Designing a minibinder against a Gordonia DUF3263 protein

The target is a DUF3263 domain-containing protein from Gordonia, possibly just one domain of it, with this sequence: MNDATELVAYAESWYRYGGGDPDDILVRFGLTEVAYFTRLREALSTDTTLDPAVRDAIDEVASRRIDAGPGHAMPA

The site takes in parts of several helices and a connecting loop. The starting design is an 89-residue helical minibinder: MRRLTRRERRRLERRARQLRREVQRGMPRLSKRARRKAVRMMRIFAANQGGAGEALKELPGVDGEEAAIILPTFAKFMTLVMINPLLAQ

Predicted structure:
């Protein structure tokens, strides 16, 4: 099992809620917010297992979190 | 740094998975106060690319039993942070 599978599984749980708390992401993966979402987009580009609508929704969240930069993590 | 071979990448991926599991095992053993300190240490290290000395300045004020959990957990976290860029190639 590779790291990409774990990054996508986490995103499946959190994309409807803004993508996940940056401290939780840091503790779980050892990745800063931008690093996690950058790697997540790379993983999605090669993923064949997700529903395309879910993959697109996750990708849009990831794009927003990358563009917003560090510290824009707390959804609702 | 040179690109990893496929064998080297697989070894680092296995190690990273193990480290993530070990950090996740350590965190629930901490009180809320100690967990907040551990997260602050992790943030400091991740933000400062190897800022272990600065991160360790957060440790005072934690009792010895919790320090014995935090320090191995933080060491594993630091190793994970150092591995992650190698896997991003």
């Amino acid at each position: 099992m590779n790291d990409a599978t774990e990054l996508v599984a986490y995103a499946e749980s959190w994309y409807r809620y803004g993508g996940g708390d940056p401290d939780d992401i840091l503790v779980r993966f050892g990745l800063t917010e931008v690093a996690y979402f950058t790697r997540l987009r790379e993983a999605l580009s090669t993923d064949t297992t997700l529903d395309p609508a879910v993959r697109d929704a996750i990708d849009e969240v990831a794009s927003r979190r990358i563009d917003a930069g560090p510290g824009h993590a707390m959804p609702a | 740094m040179r690109r990893l071979t496929r064998r080297e990448r697989r070894r680092l991926e296995r190690r990273a998975r193990q480290l993530r599991r070990e950090v996740q095992r350590g965190m629930p053993r901490l009180s809320k106060r100690a967990r907040r300190k551990a997260v602050r240490m992790m943030r400091i290290f991740a933000a400062n690319q190897g800022g272990a000395g600065e991160a360790l300045k957060e440790l005072p004020g934690v009792d010895g039993e919790e320090a014995a959990i935090i320090l191995p957990t933080f060491a594993k976290f630091m190793t994970l942070v150092m591995i992650n860029p190698l896997l991003a190639q």

On the target, the helical stretch from D23 to F29 offers both charged and hydrophobic side chains, then runs into a loop at G30, L31 and T32. Acidic D3 and E6 and basic R39 sit on neighbouring helices. The binder meets this surface with helices 1, 2 and 4.

All structures and binding effects here are computed, and none has been measured. A script chooses the substitutions, and each mutant is built on and compared with the baseline, meaning the best design so far. Substitutions always refer to the binder.

1. Should A16V and F77R be made, recognition of the target is predicted to deteriorate sharply. A16 on helix 1 only grazes target D3, while F77 on helix 4 rests against target L26 and G30. The mutant has no reliable bound structure. Putting a charge where an aromatic ring covers a nonpolar patch is the likelier culprit, but the two substitutions cannot be separated. Neither is kept.

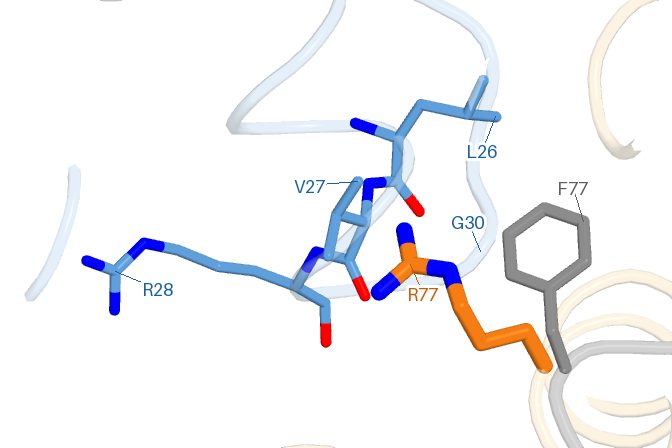
F77R overlaid on the baseline pose, with the old side chain gray, the new one orange, and target L26, V27, R28 and G30 blue. Throughout, dashed lines are the polar contacts of just the one model drawn; the discussion ignores those that don't recur across predictions.

2. Judged against the baseline, R20F with F77V confers greatly diminished predicted binding. R20 on helix 1 forms salt bridges with target D3 and E6 and lies against target R28 and F29. Phenylalanine cannot supply that charge, and valine has much less reach than the F77 ring. Either loss could explain why the mutant cannot be placed with confidence, and both substitutions are dropped.

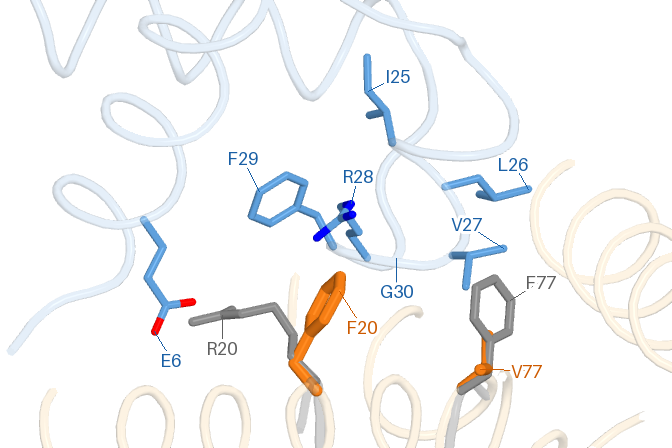
R20F and F77V overlaid on the baseline pose, with target E6 and I25 through G30.

3. In the modelling, V81I appears to compromise binding badly. Valine and isoleucine at this helix 4 position both touch target G30, so the local contacts do not explain the drop. On helix 1, binder R17 loses its packing and backbone hydrogen bond with target M1, though that need not be the cause. V81 stays.

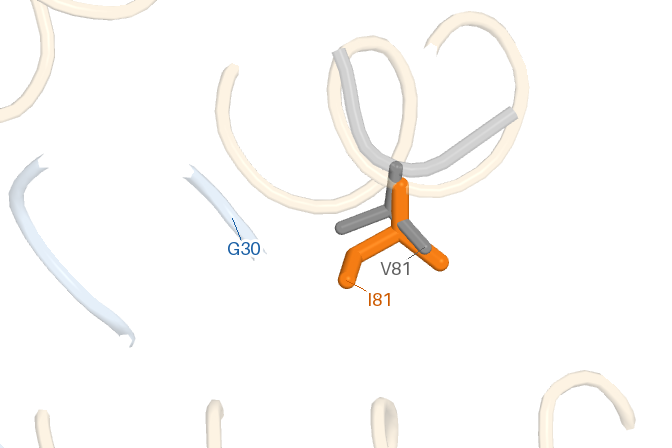
V81I beside target G30.

4. Introduced into this binder, N84L is a major setback for predicted binding. N84 on helix 4 hydrogen-bonds to the backbone of target F29 and G30 and leans on target L31. With leucine, no dependable pose emerges. Leucine is similar in size but has no side-chain amide, so it presumably leaves those backbone groups without a partner. The baseline keeps N84.

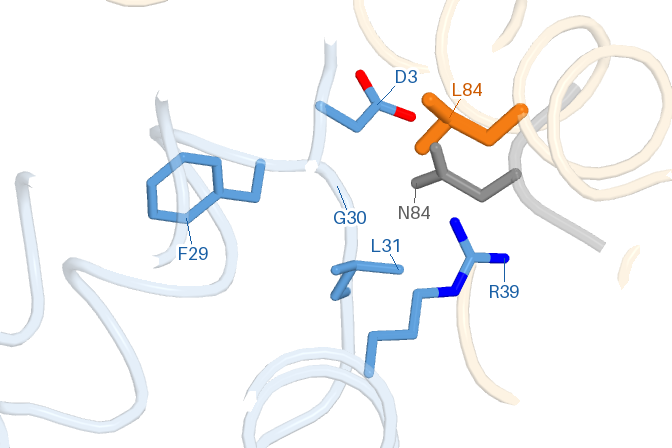
N84L with target D3, F29, G30, L31 and R39.

5. Here M42I and A46H are examined, and computed binding is much diminished by them. Both sit on helix 2, where M42 brushes target L26 and V27, and A46 brushes target L26 and T32. The mutant's placement is uncertain. Branching at 42 or a bulky ring at 46 could disturb the fit around target L26, but neither is tested alone. The pair is discarded.

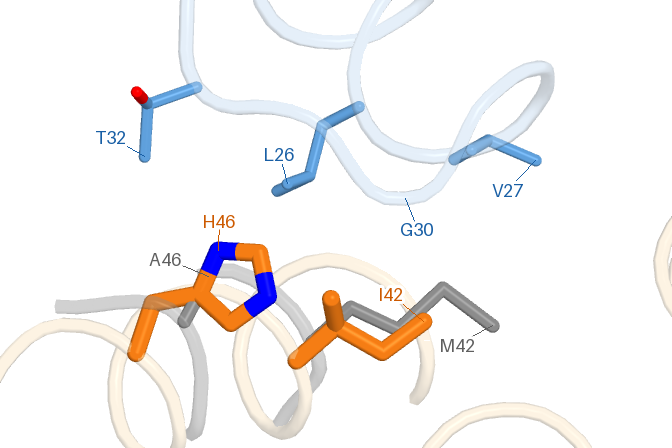
A46H and M42I overlaid on the baseline pose, with target L26, V27, G30 and T32.

6. Should E13R be made, recognition is expected to deteriorate. E13 on helix 1 lies just within reach of target N2 and D3. The arginine settles against target N2, but binder R17 stops packing against target E6. Another positive charge a helical turn from R17 may unsettle it, outweighing the new contact. The baseline stands.

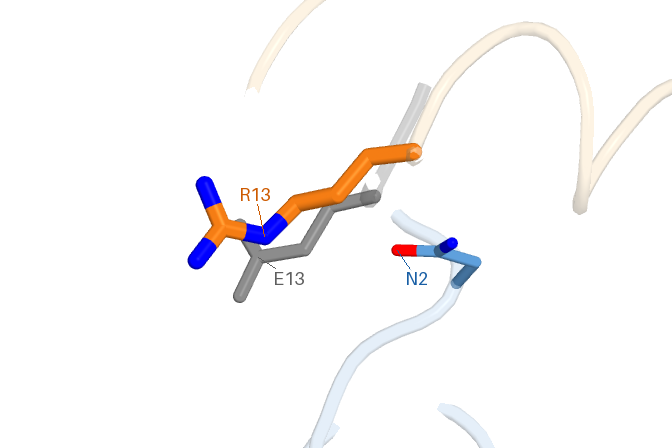
E13R beside target N2.

7. Judged against the baseline, A46I confers far weaker predicted binding. The alanine makes only light contact with target L26 and T32, and the isoleucine mutant yields no trustworthy complex. A light contact does not always mean spare room: a branched side chain may crowd this spot, and it also suits a helix less well than alanine. A46 stays.

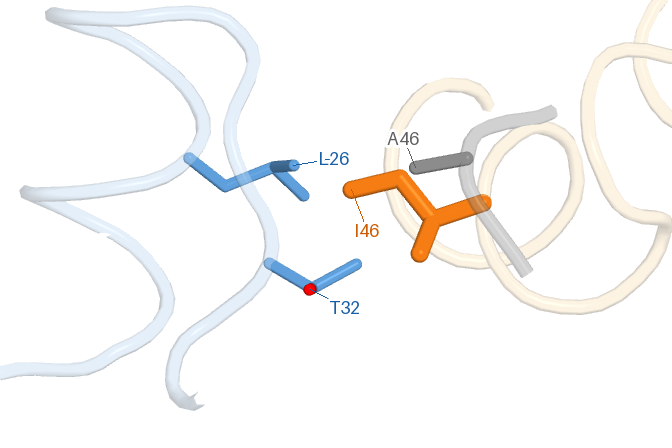
A46I overlaid on the baseline pose, with target L26 and T32.

8. By the calculations, Q24L with L80N appears to compromise binding severely. Q24 on helix 1 lies against target R28, and L80 on helix 4 covers target F29 and G30. No convincing pose is found for the mutant. A polar amide is plausibly a poor replacement for leucine beside an aromatic ring, although this pair alone cannot assign the blame. Neither is carried forward.

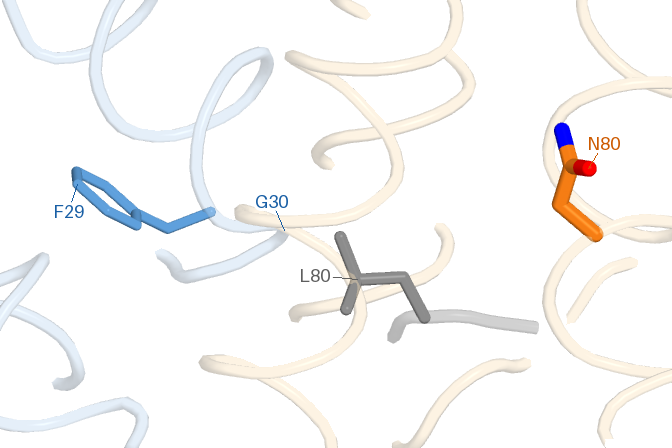
L80N overlaid on the baseline pose, with target F29 and G30.

9. Introduced into this binder, Q24F is a predicted improvement for binding. Like the glutamine, the phenylalanine packs against target R28, so the partner is unchanged. Arginine has a hydrocarbon stem and a flat guanidinium group, and a nonpolar side chain may cover them better than an amide does. This mutant becomes the baseline.

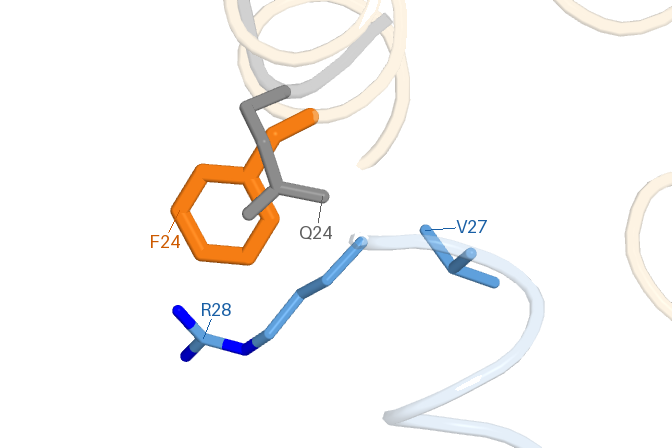
Q24F with target V27 and R28.

10. Here the substitution is E13Q, and modelled binding is greatly diminished by it. The glutamate skims target N2 and D3, the glutamine skims only D3, and binder M42 loses the packing against target V27 that it has in this baseline. Removing a negative charge near an aspartate sounds harmless, and these small shifts do not explain so large an effect. E13 stays.

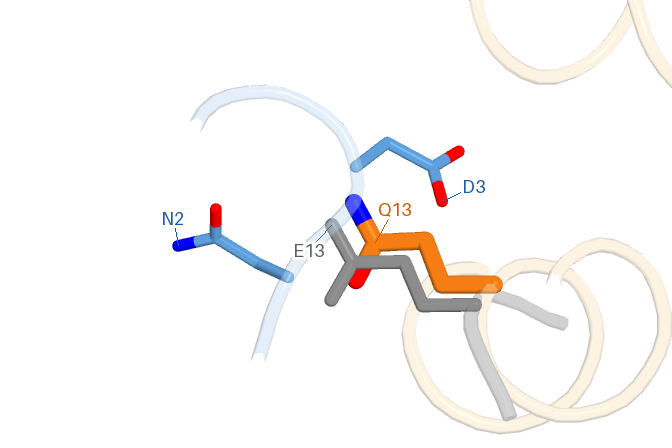
E13Q with target N2 and D3.

11. Should V23T and F77H be made, recognition is predicted to deteriorate steeply. V23 on helix 1 hardly reaches target V27, whereas F77 sits on target L26 and G30. The mutant has no well-defined pose. Both substitutions roughly preserve shape while adding polarity, which suggests that hydrophobic character matters at one or both positions. Both are dropped.

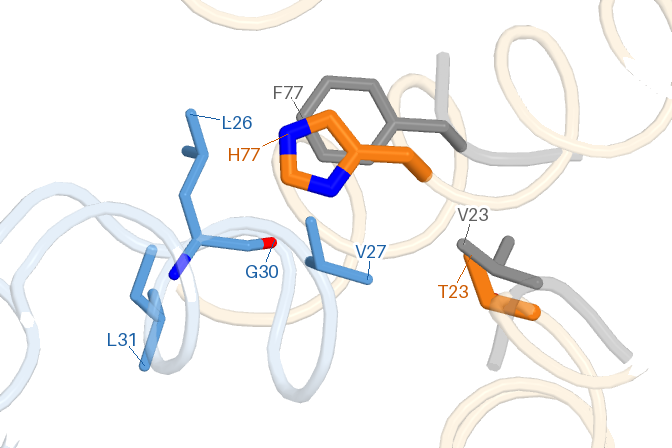
F77H and V23T overlaid on the baseline pose, with target L26, V27, G30 and L31.

12. Compared with the baseline, L87E confers much poorer computed binding. L87 on helix 4 has only glancing contact with target D3 and R39. A glutamate might in principle pair with that arginine, but no reliable complex results. Repulsion from target D3 and loss of the leucine's nonpolar bulk are both possible reasons. L87 is retained.

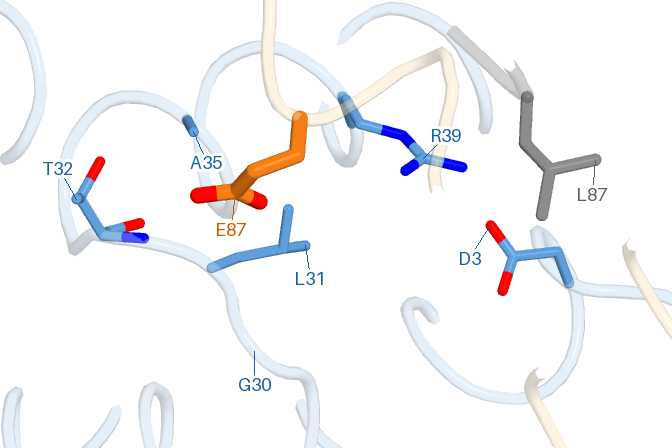
L87E overlaid on the baseline pose, with target residues including D3, L31, A35 and R39.

13. In the predictions, R43N appears to compromise binding heavily. R43 on helix 2 forms a salt bridge with target D23 and lies along target L26. Asparagine is neutral and much shorter, so it probably cannot replace the charge pair, although the mutant's pose is too uncertain to inspect. R43 stays.

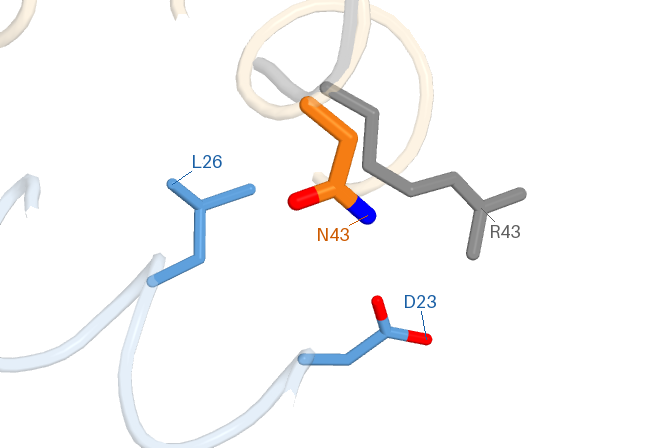
R43N overlaid on the baseline pose, with target D23 and L26.

14. Introduced into this binder, P85L is an improvement for modelled binding. The proline on helix 4 has no consistent target contact, and the leucine only just reaches target R39. Binder M42 also loses its packing against target V27, so the contacts offer little explanation. Proline lacks the backbone NH used in helical hydrogen bonds, and replacing it may steady the helix beside binder N84. P85L joins the baseline.

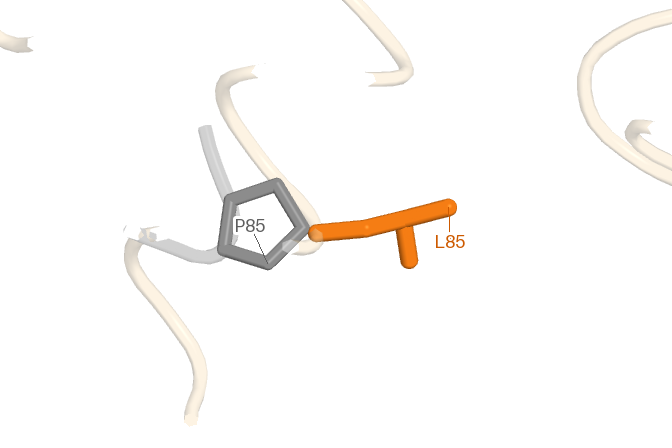
P85L, with no target residue close enough to be drawn.

15. Here A75Q and A88D are examined, and predicted binding is enhanced by them. Both are on helix 4. Position 75 makes no lasting target contact before or after. At 88, an alanine that merely brushes target R39 becomes an aspartate that forms a salt bridge with it. That charge pair is a plausible source of the gain, but a contribution from A75Q cannot be excluded. Both are carried forward.

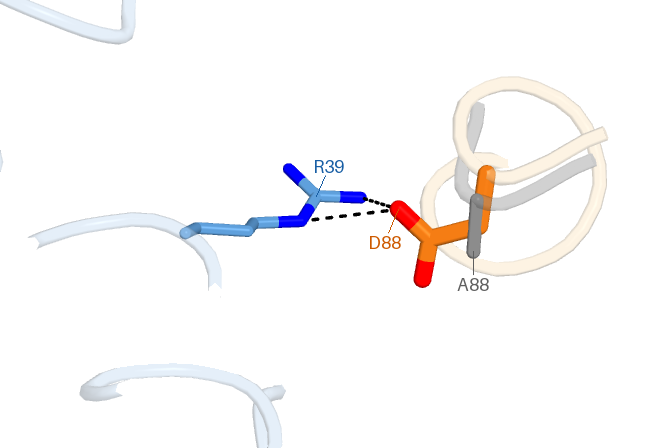
A88D beside target R39.

16. Should F24L and V81F be made, recognition is expected to improve. L24 keeps the packing against target R28, while F81 reaches target L26 and T32 in place of the valine's contact with target G30. Binder A46 now packs against target L26, and binder N84 gains a hydrogen bond to target R39. In exchange, binder R43 comes off target L26 and binder L80 comes off target F29. The interface seems to resettle, perhaps around the new ring, though neither substitution is isolated. Given V81I, shape may matter more at 81 than added bulk. Both enter the baseline.

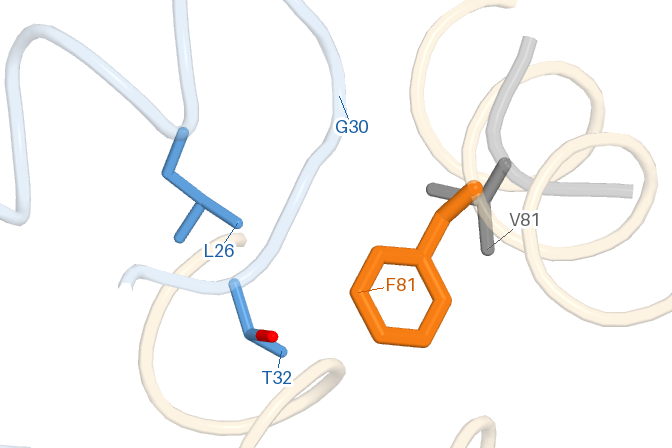
V81F with target L26, G30 and T32.

17. Judged against the baseline, R20Y confers far weaker predicted binding. In this baseline, R20 forms a salt bridge with target E6, hydrogen-bonds to the backbone of target R28, and rests on target R28 and F29. Tyrosine touches and hydrogen-bonds to target E6 but gives up the rest. A neutral hydrogen bond apparently cannot stand in for that network, and R20 stays.

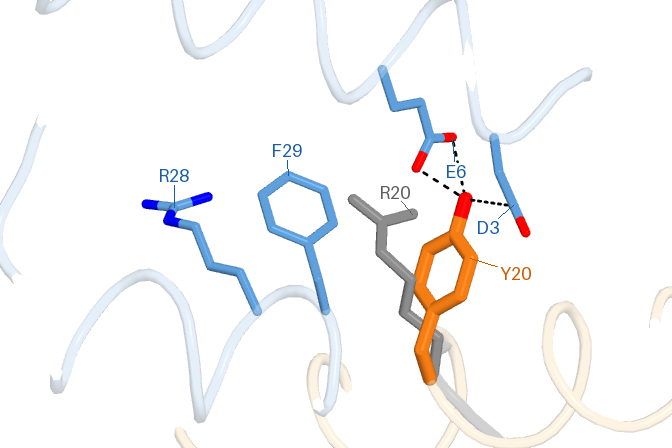
R20Y with target D3, E6, R28 and F29.

18. As modelled, R20F on its own appears to compromise binding severely. Phenylalanine can offer neither the salt bridge to target E6 nor the hydrogen bond to the backbone of target R28, and no credible pose is found. Together with R20Y, this suggests that the position depends on arginine's charge and hydrogen bonding. The baseline is unchanged.

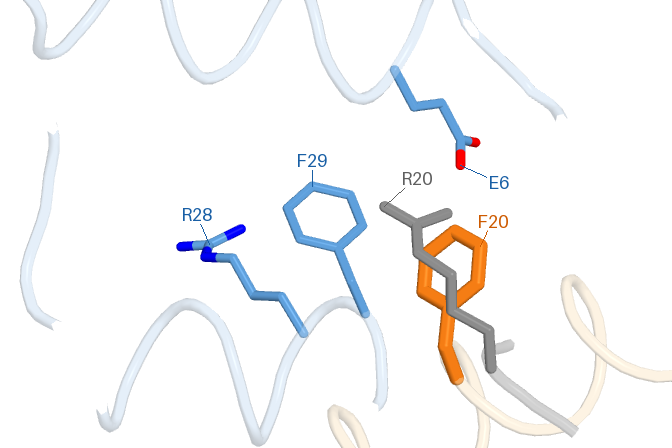
R20F with target E6, R28 and F29.

The best design overall is mutant 16, which differs from the start by Q24L, A75Q, V81F, P85L and A88D. Its predicted binding is far better than the starting design's, and its interface is modelled with confidence.

Final sequence: MRRLTRRERRRLERRARQLRREVLRGMPRLSKRARRKAVRMMRIFAANQGGAGEALKELPGVDGEEAAIILPTFQKFMTLFMINLLLDQ

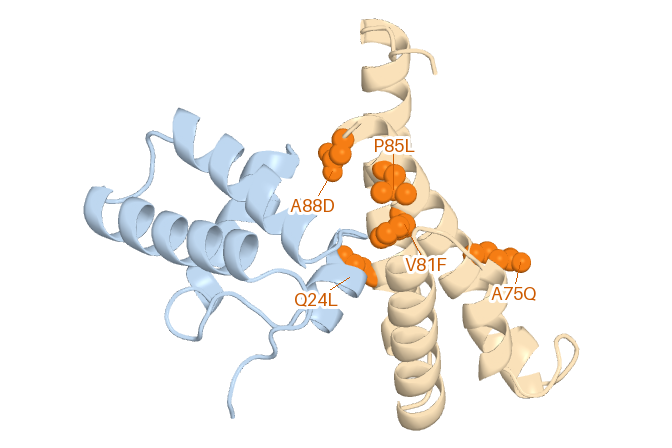
The whole final complex, with the target pale blue, the binder pale orange, and side chains that differ from the start as orange spheres.

So what does this target want from a binder? The predictions favor a hydrophobic centre over target L26 through T32. Binder F77, L80 and F81 supply it from helix 4, M42 and a small A46 meet target L26 from helix 2, and M27 covers target V27. At binder position 24, a nonpolar side chain suits target R28: phenylalanine helps by itself, and leucine serves in the best design.

Around that centre, the predictions favor matched polar partners. These are arginine at binder position 20 for target E6 and the R28 backbone, arginine at 43 for target D23, and asparagine at 84 for the backbone of target F29 and G30. Aspartate at 88 complements target R39, though it is tested only alongside A75Q, and leucine is preferred to proline at 85.

On the binder, the predictions argue against aromatic rings at 20, asparagine at 43, leucine at 84, isoleucine at 46 or 81, and glutamate at 87. Every mutant that replaces F77 or L80 also fares badly, though always with a second substitution present. Finally, they favor keeping E13 over arginine or glutamine, so a residue with little visible contact should not be assumed free to change.